A glutamate projects from one of the target's helices, offering its carboxylate to any hydrogen-bond donor within reach. It shares a mostly helical site with leucines, an isoleucine and other charged residues. The target is 2-amino-4-hydroxy-6-hydroxymethyldihydropteridine pyrophosphokinase from Hallella, and the binder is a nanobody. Every structure and outcome here is computed, and none comes from an experiment.

Target sequence: MKESHSVILCLGSNADQEANIQQAQQLLRNEYASIDFTPSIWTEPVGVVSPPYLNCLATMSIKDSFSCLHDKTKAIERLMHSSREERKDNIVRIDIDILSFDHKHYHEDDWNRDYVKQLIEVLPAPLHLI

Starting nanobody: QVQLQESGGGLVQAGGSLRLSCAASGNTSNIFIMGWYRQAPGKEREFVAGISRGGGAAYADSVKGRFTISRDNAKNTVYLQMNSLKPEDTAVYYCAVSLVSSGRGDAGFDYWGQGTQVTVSS

Backbone model:
């Protein structure tokens, strides 16, 4: 039997933001029954010109390996048409990033951003995350 | 290796319906997304619809409300029910799958079918 892994995801969108966040949440719920989301928070882009971002975090306990989870998040991004061409124009329909897997941090620059710190405070906290 | 076989294309009058099928065979245990793309003459291939193993579906804006994607995981088969067809839907329709790793670093591959022609006459 595979052990459960504790995960934090970050979702972000700067195009059709409410609809795209809602669609990503639904696709993730269809794959991971344990997933819970924070409320969403608006942020302004830093260092580039783009529309504002809508962001949320998710927490879940899953059996998938890191590689399987990573592949699924990227497949969902492709399913939602988050493309290289749009990213060249600073348009991101959806980003789904793994911020934490079994308490190992990824995307360390994101952990330093104020909105991530704020959303961490309201994230449901399974015992093993603490 | 995954092999994909499309069926169900053909000629239909505008306003009509068709149902496409695509059966996957071979090493299918790692299939996550099954979907449909289409390519009209002189145009780039475009996404039509996709569905995850868990049943989450996404559609191109041009087909929302007219097309429905579904899958039968036991048969490794994806379906596209196409209703209210328009001449603009005329294209070769390609089945595609994305795989995910099984936990040993096997990166998923995109596999494509050979395509089935859909022609919608006015």
């Amino acid at each position: 039997m595979k052990e459960s892994h504790s995960v934090i995801l970050c979702l972000g969108s700067n195009a059709d933001q409410e609809a795209n966040i809602q669609q990503a949440q639904q696709l993730l719920r269809n794959e991971y029954a344990s997933i819970d989301f924070t409320p969403s928070i608006w942020t302004e882009p830093v260092g580039v010109v783009s529309p504002p971002y809508l962001n949320c975090l998710a927490t879940m306990s899953i059996k998938d390996s890191f590689s399987c989870l990573h592949d699924k998040t990227k497949a969902i991004e492709r399913l939602m048409h988050s493309s290289r061409e749009e990213r060249k124009d600073n348009i991101v329909r959806i980003d789904i990033d793994i911020l934490s897997f079994d308490h190992k941090h990824y995307h360390e620059d994101d952990w330093n951003r104020d909105y991530v710190k704020q959303l961490i405070e309201v994230l449901p906290a399974p015992l093993h995350l603490i | 290796q995954v092999q994909l076989q499309e069926s169900g294309g053909g000629l239909v009058q505008a306003g009509g319906s068709l149902r496409l099928s695509c059966a996957a065979s071979g090493n299918t245990s790692n299939i996550f997304i099954m979907g449909w793309y289409r390519q009209a003459p002189g145009k780039e291939r475009e996404f039509v619809a996709g569905i995850s193993r868990g049943g989450g579906a996404a559609y191109a804006d041009s087909v929302k409300g007219r097309f429905t994607i579904s899958r039968d995981n036991a048969k490794n088969t994806v379906y596209l029910q196409m209703n209210s067809l328009k001449p603009e839907d005329t294209a070769v329709y390609y089945c595609a799958v994305s795989l995910v790793s099984s936990g040993r670093g096997d990166a998923g591959f995109d596999y494509w079918g050979q395509g089935t022609q859909v022609t919608v006459s006015s």

Numbering runs sequentially along each chain, without an antibody scheme. The glutamate is target E31, and it hydrogen-bonds with S52 and the G54 backbone in the binder's CDR2. In CDR1, F32 lies against target E31, K72, A75 and I76. Binder I33, F47 and A58 gather around target L79, while V100 and S101 in CDR3 meet the target helix around D71.

Step 1 is F109Y, and its predicted effect on binding is favorable. Neither the phenylalanine nor the tyrosine at this CDR3 position keeps a steady contact with the target, so the contacts do not explain what the added hydroxyl contributes. The variant becomes the incumbent, the best design so far and the base for the next mutation.

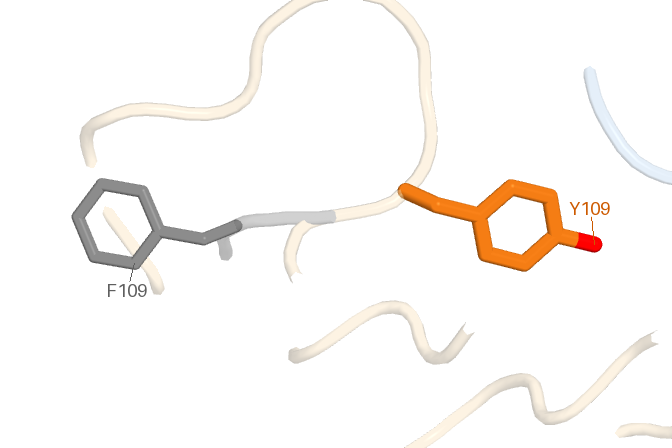
F109Y, with the old binder laid onto the new pose, the old side chain gray and the new one orange; target residues, blue where drawn, are too distant to appear. Each close-up shows one of several predicted models, with close polar atoms joined by dashes; some don't hold up in repeat predictions, and the text doesn't count them.

With S52T+A107G, step 2, computed binding comes out stronger than for the incumbent. Threonine keeps the hydrogen bond to target E31 and adds a methyl group. In CDR3, position 107 trades a glancing contact with target R78 for one with D71, and binder I33 now also rests on target A75. The fit may be closer, though neither mutation can be credited separately. Both carry forward.

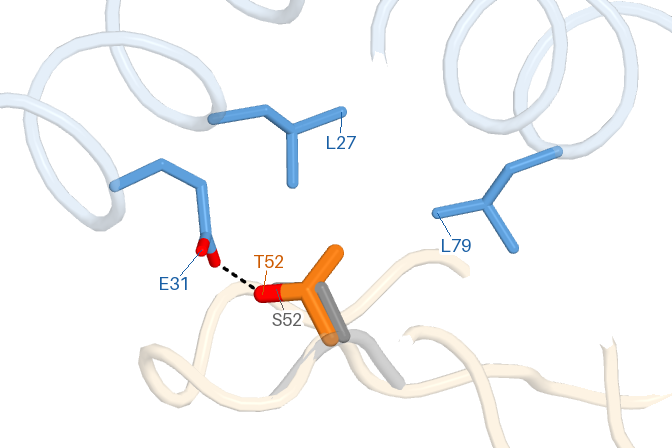
S52T with target L27, E31 and L79.

For step 3, F32L+G54K+A57V, the predicted binding outlook is strongly negative. The pose shifts: leucine meets target D71 and A75, giving up the ring's packing on E31, K72 and I76, and binder V100 loses target K72. New hydrogen bonds, from binder K54, V57 and S98 to target N30, Q23 and R78 respectively, apparently cannot make up for this. The incumbent stays.

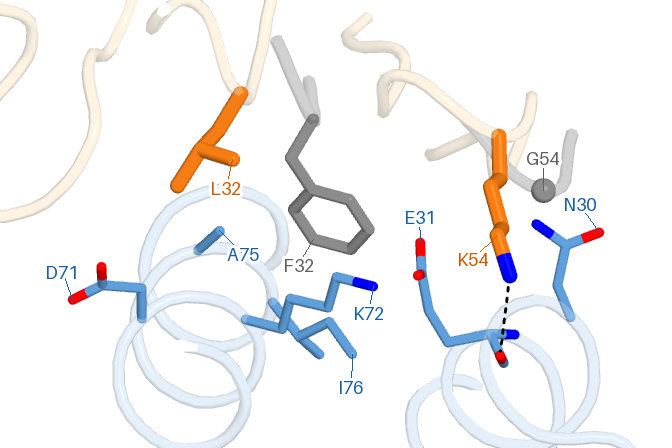
F32L+G54K with target N30, E31, D71, K72, A75 and I76.

In step 4, the modelled effect of G50H+G56D+S101A is severely detrimental. The variant cannot be placed reliably, leaving only the old contacts as evidence. Alanine removes the hydroxyl of a serine lying against target S67, while histidine and aspartate replace glycines that skim target L79 and the L27 region. Crowding is plausible, and none of these mutations is kept.

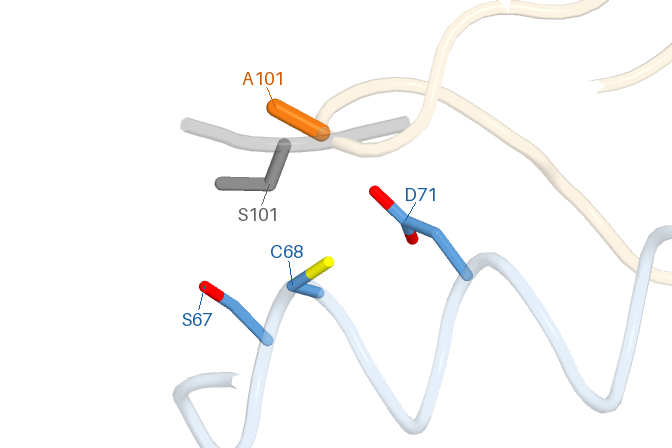
S101A, laid onto the earlier pose, with target S67, C68 and D71.

With G54D+A58V+V100A in step 5, predicted binding is far weaker than the incumbent's. Binder D54 loses the backbone hydrogen bond to target E31 and puts a negative charge beside it, which should be repulsive. Binder A100 reaches target K72 but no longer C68 or D71. Binder V58 still meets target L79, and the G105 backbone gains a bond to target D71, but the set is dropped.

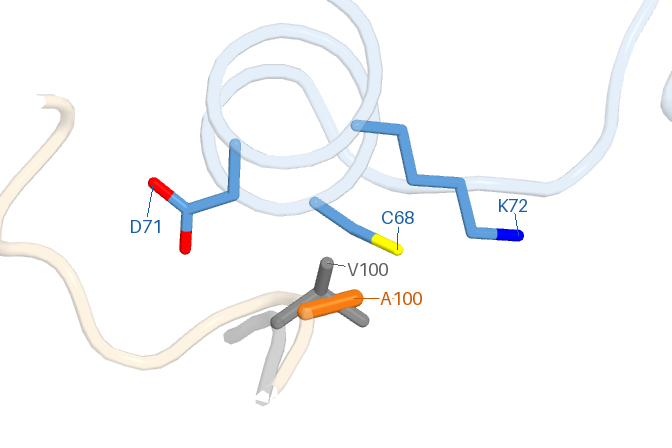
V100A with target C68, D71 and K72.

Step 6 is L99V, whose computed binding outlook is likely neutral. Neither side chain holds a contact with the target, which fits an uneventful exchange of aliphatic residues in CDR3. The incumbent keeps its leucine.

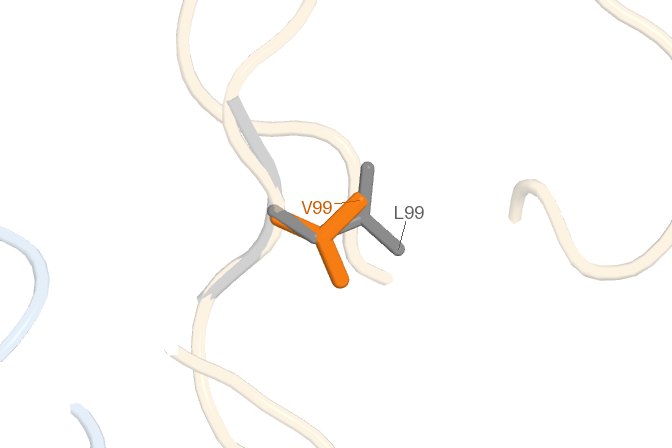
L99V, with no target residue near enough to draw.

The predicted effect of step 7, F32Y+S98F+V100P, is very unfavorable. No dependable pose emerges. Tyrosine adds a polar group to a ring that sat against target A75 and I76, phenylalanine adds bulk near target R78, and proline constrains CDR3 where valine met the helix. Any of these could be responsible, and all are discarded.

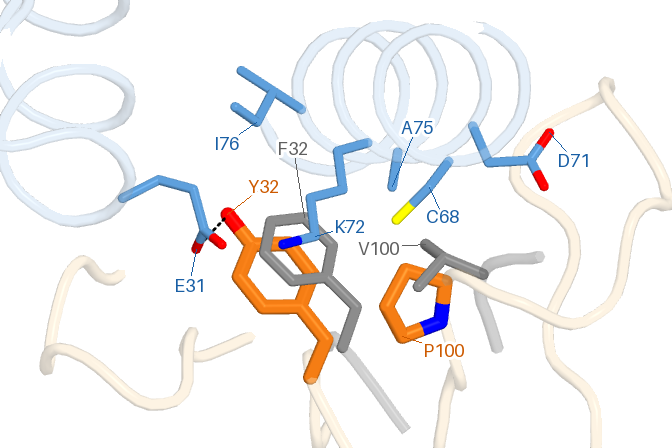
F32Y+V100P with target E31, C68, D71, K72, A75 and I76.

With G50A alone, step 8, modelled binding comes out weaker than for the incumbent. Both residues only graze target L79, so the contacts show no cause. Perhaps even a methyl group crowds its neighbors or alters CDR2, which would also fit the histidine variant in step 4. Glycine stays.

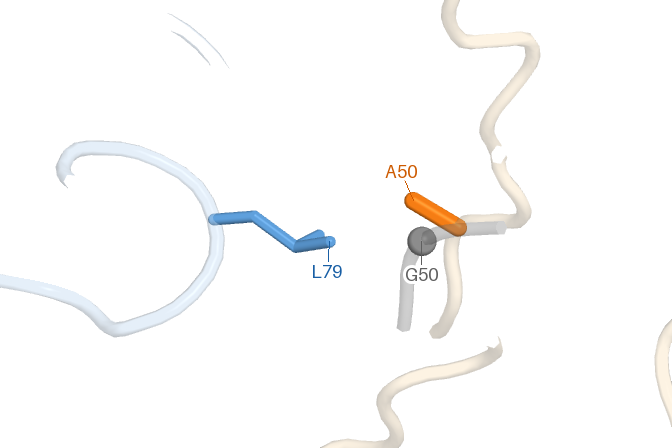
G50A with target L79.

For G56H+A58I, step 9, the computed outlook is strongly negative. Histidine hydrogen-bonds to target Q23 and lies against Q26, L27 and N30, while isoleucine reaches target Q23 and L27 as well as L79. However, binder T52 and G54 lose their hydrogen bonds to target E31. The larger side chains seem to gain their packing by levering CDR2 off the glutamate, and neither is retained.

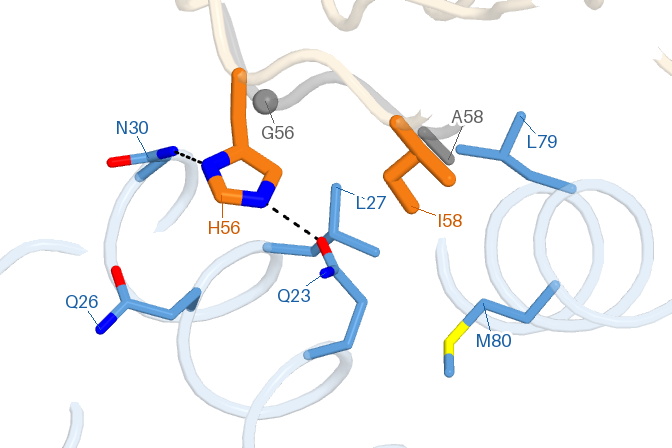
G56H+A58I with target Q23, Q26, L27, N30 and L79.

In step 10, the predicted effect of G55R+S98T+L99V is favorable. Binder R55 only brushes target N30 and E31, as glycine did, T98 lightly touches target A75 as well as R78, and V99 has no lasting contact. A positive charge near E31 or a better-ordered CDR3 might help, but the contacts do not settle it. L99V was neutral alone, which points tentatively to its companions. All three join the incumbent.

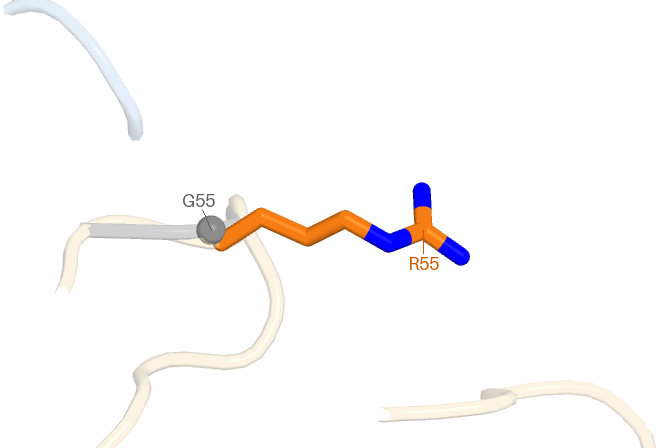
G55R, with no target residue close enough to show.

With I33A+G50L+S101Y in step 11, computed binding falls far below the incumbent's. Alanine gives up packing on target A75 and L79, and tyrosine loses the hydrogen bonds that the incumbent's serine makes with target S67 and D71. Binder L50 and Y37 now press on target L79, and E44 bonds to the backbone of target R84, but binder A58 loses its hold on L79. Rebuilding the contacts around this leucine appears a poor trade, and the incumbent stands.

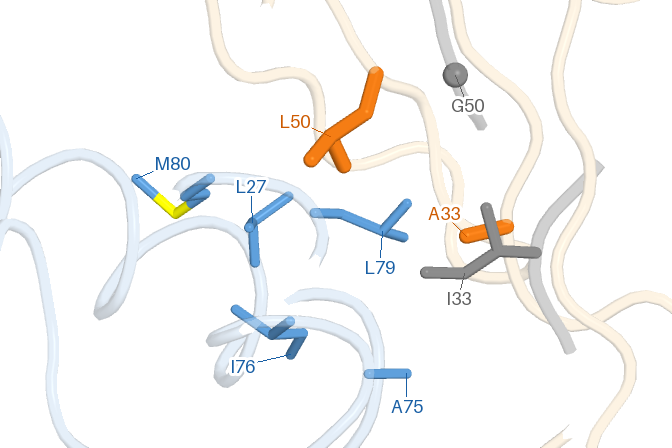
G50L+I33A with target L27, A75, I76, L79 and M80.

Step 12, I33P+G54E+S101Q, has a sharply negative predicted outlook. Its placement on the target is uncertain. Proline replaces a side chain that covered target A75 and L79, and glutamine lengthens a residue fitted against target S67. Glutamate may be repelled by target E31, as proposed for aspartate in step 5. Nothing carries forward.

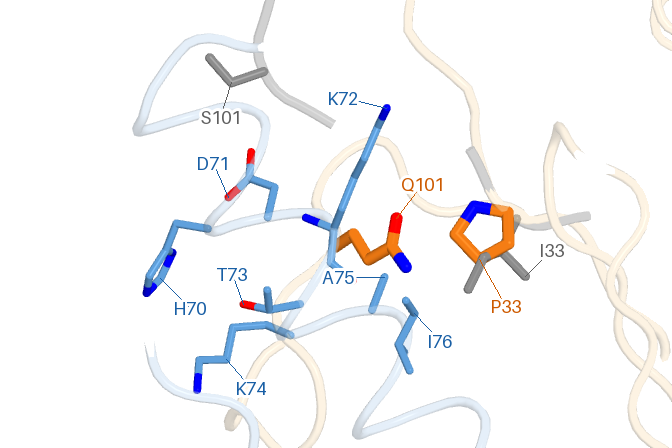
S101Q+I33P, laid onto the earlier pose, with target residues H70 through I76.

The computed effect of G54D+V99D+G103R, step 13, is severely detrimental. Again there is no trustworthy pose, and again an acid replaces the glycine that bonds to target E31. CDR3 also gains charges, including an arginine near target S65 and S67, so repulsion at binder position 54 remains an inference. The incumbent is unchanged.

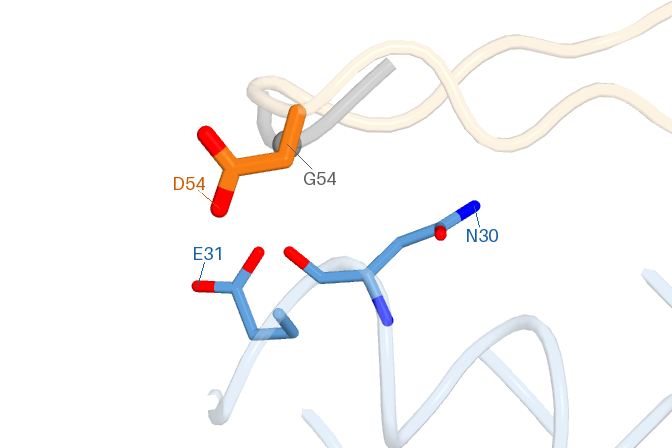
G54D with target N30 and E31.

With F32I+R104Q+D110K, step 14, predicted binding comes out much weaker than for the incumbent. Isoleucine keeps target K72 and A75 but loses E31 and I76, and binder V100 comes off target K72. Like leucine earlier, it seems unable to replace the broad aromatic ring. The charge reversal also removes the salt bridge from binder D110 to target R78, while position 104 merely moves a faint contact from target S67 to D71. The set is rejected.

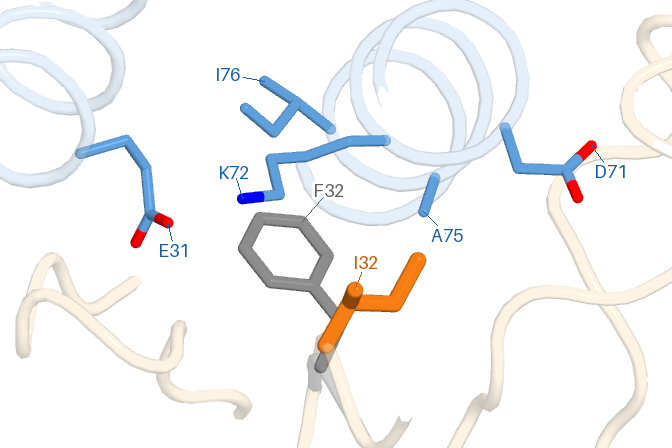
F32I with target E31, D71, K72, A75 and I76.

For step 15, T52Q+G56P+G107A, the modelled outlook is strongly negative. The complex has no reliable arrangement. Glutamine may be too long to reproduce threonine's bond to target E31, and proline may forbid a CDR2 conformation that glycine allows. Restoring alanine at binder position 107 cannot be judged separately. The incumbent remains.

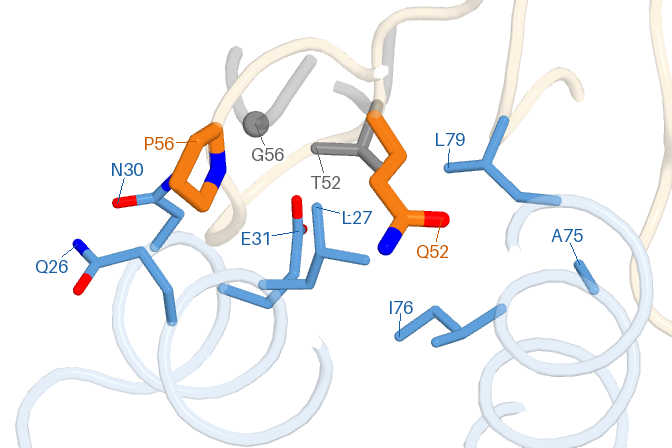
T52Q+G56P, laid onto the earlier pose, with target residues including L27, N30, E31 and L79.

In step 16, the predicted effect of V100S+S101R+G108A is detrimental. Binder S100 keeps target K72 but loses D71, R101 gives up the hydrogen bonds to target S67 and D71, and A108 loses glycine's backbone bond to D71. The backbones of binder S102, G103 and G105 bond to that aspartate instead, which may cushion the loss. These mutations are not kept.

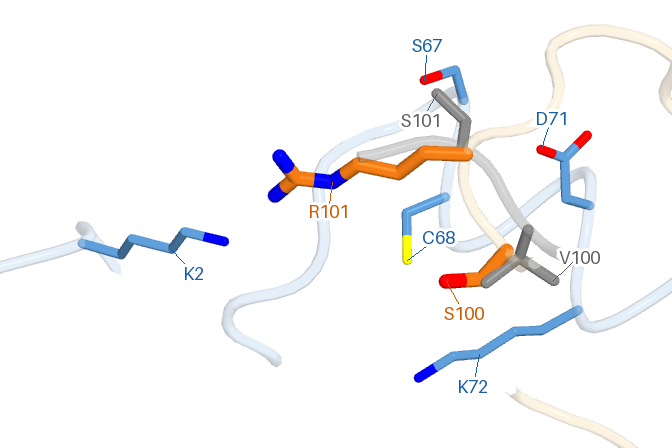
V100S+S101R with target S67, C68, D71 and K72.

The best design overall is the one from step 10, carrying S52T+G55R+S98T+L99V+A107G+F109Y. It is predicted to bind far better than the starting nanobody, and its interface is modelled with confidence.

Final nanobody: QVQLQESGGGLVQAGGSLRLSCAASGNTSNIFIMGWYRQAPGKEREFVAGITRGRGAAYADSVKGRFTISRDNAKNTVYLQMNSLKPEDTAVYYCAVTVVSSGRGDGGYDYWGQGTQVTVSS

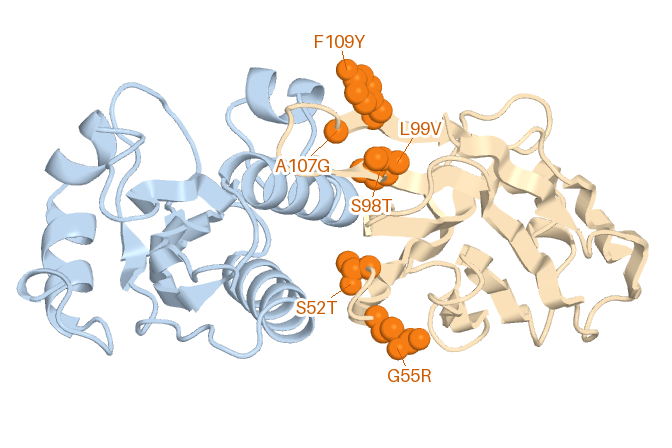
The whole final complex, with the target pale blue, the binder pale orange and the side chains that differ from the start as orange spheres.

Against this target, the predictions favor a hydrophobic center flanked by polar anchors. The center is binder F32, spread across target E31, K72, A75 and I76, together with binder I33, F47 and a small A58 around target L79. Target E31 is best served by a short hydroxyl side chain at binder position 52 and glycine at 54. In CDR3, the favored arrangement has V100 against target D71 and K72, S101 bonding to target S67, the S101 and G108 backbones holding target D71, and D110 paired with target R78.

The predictions argue against enlarging binder G50, the one warning supported by a lone mutation. Less certainly, because the changes come in groups, they disfavor acids at binder position 54, bulk at 56 and 58, aliphatic replacements for F32, large residues at 101 and prolines in the contact loops. The predicted gains come from conservative or peripheral mutations that leave the central packing and its anchors in place.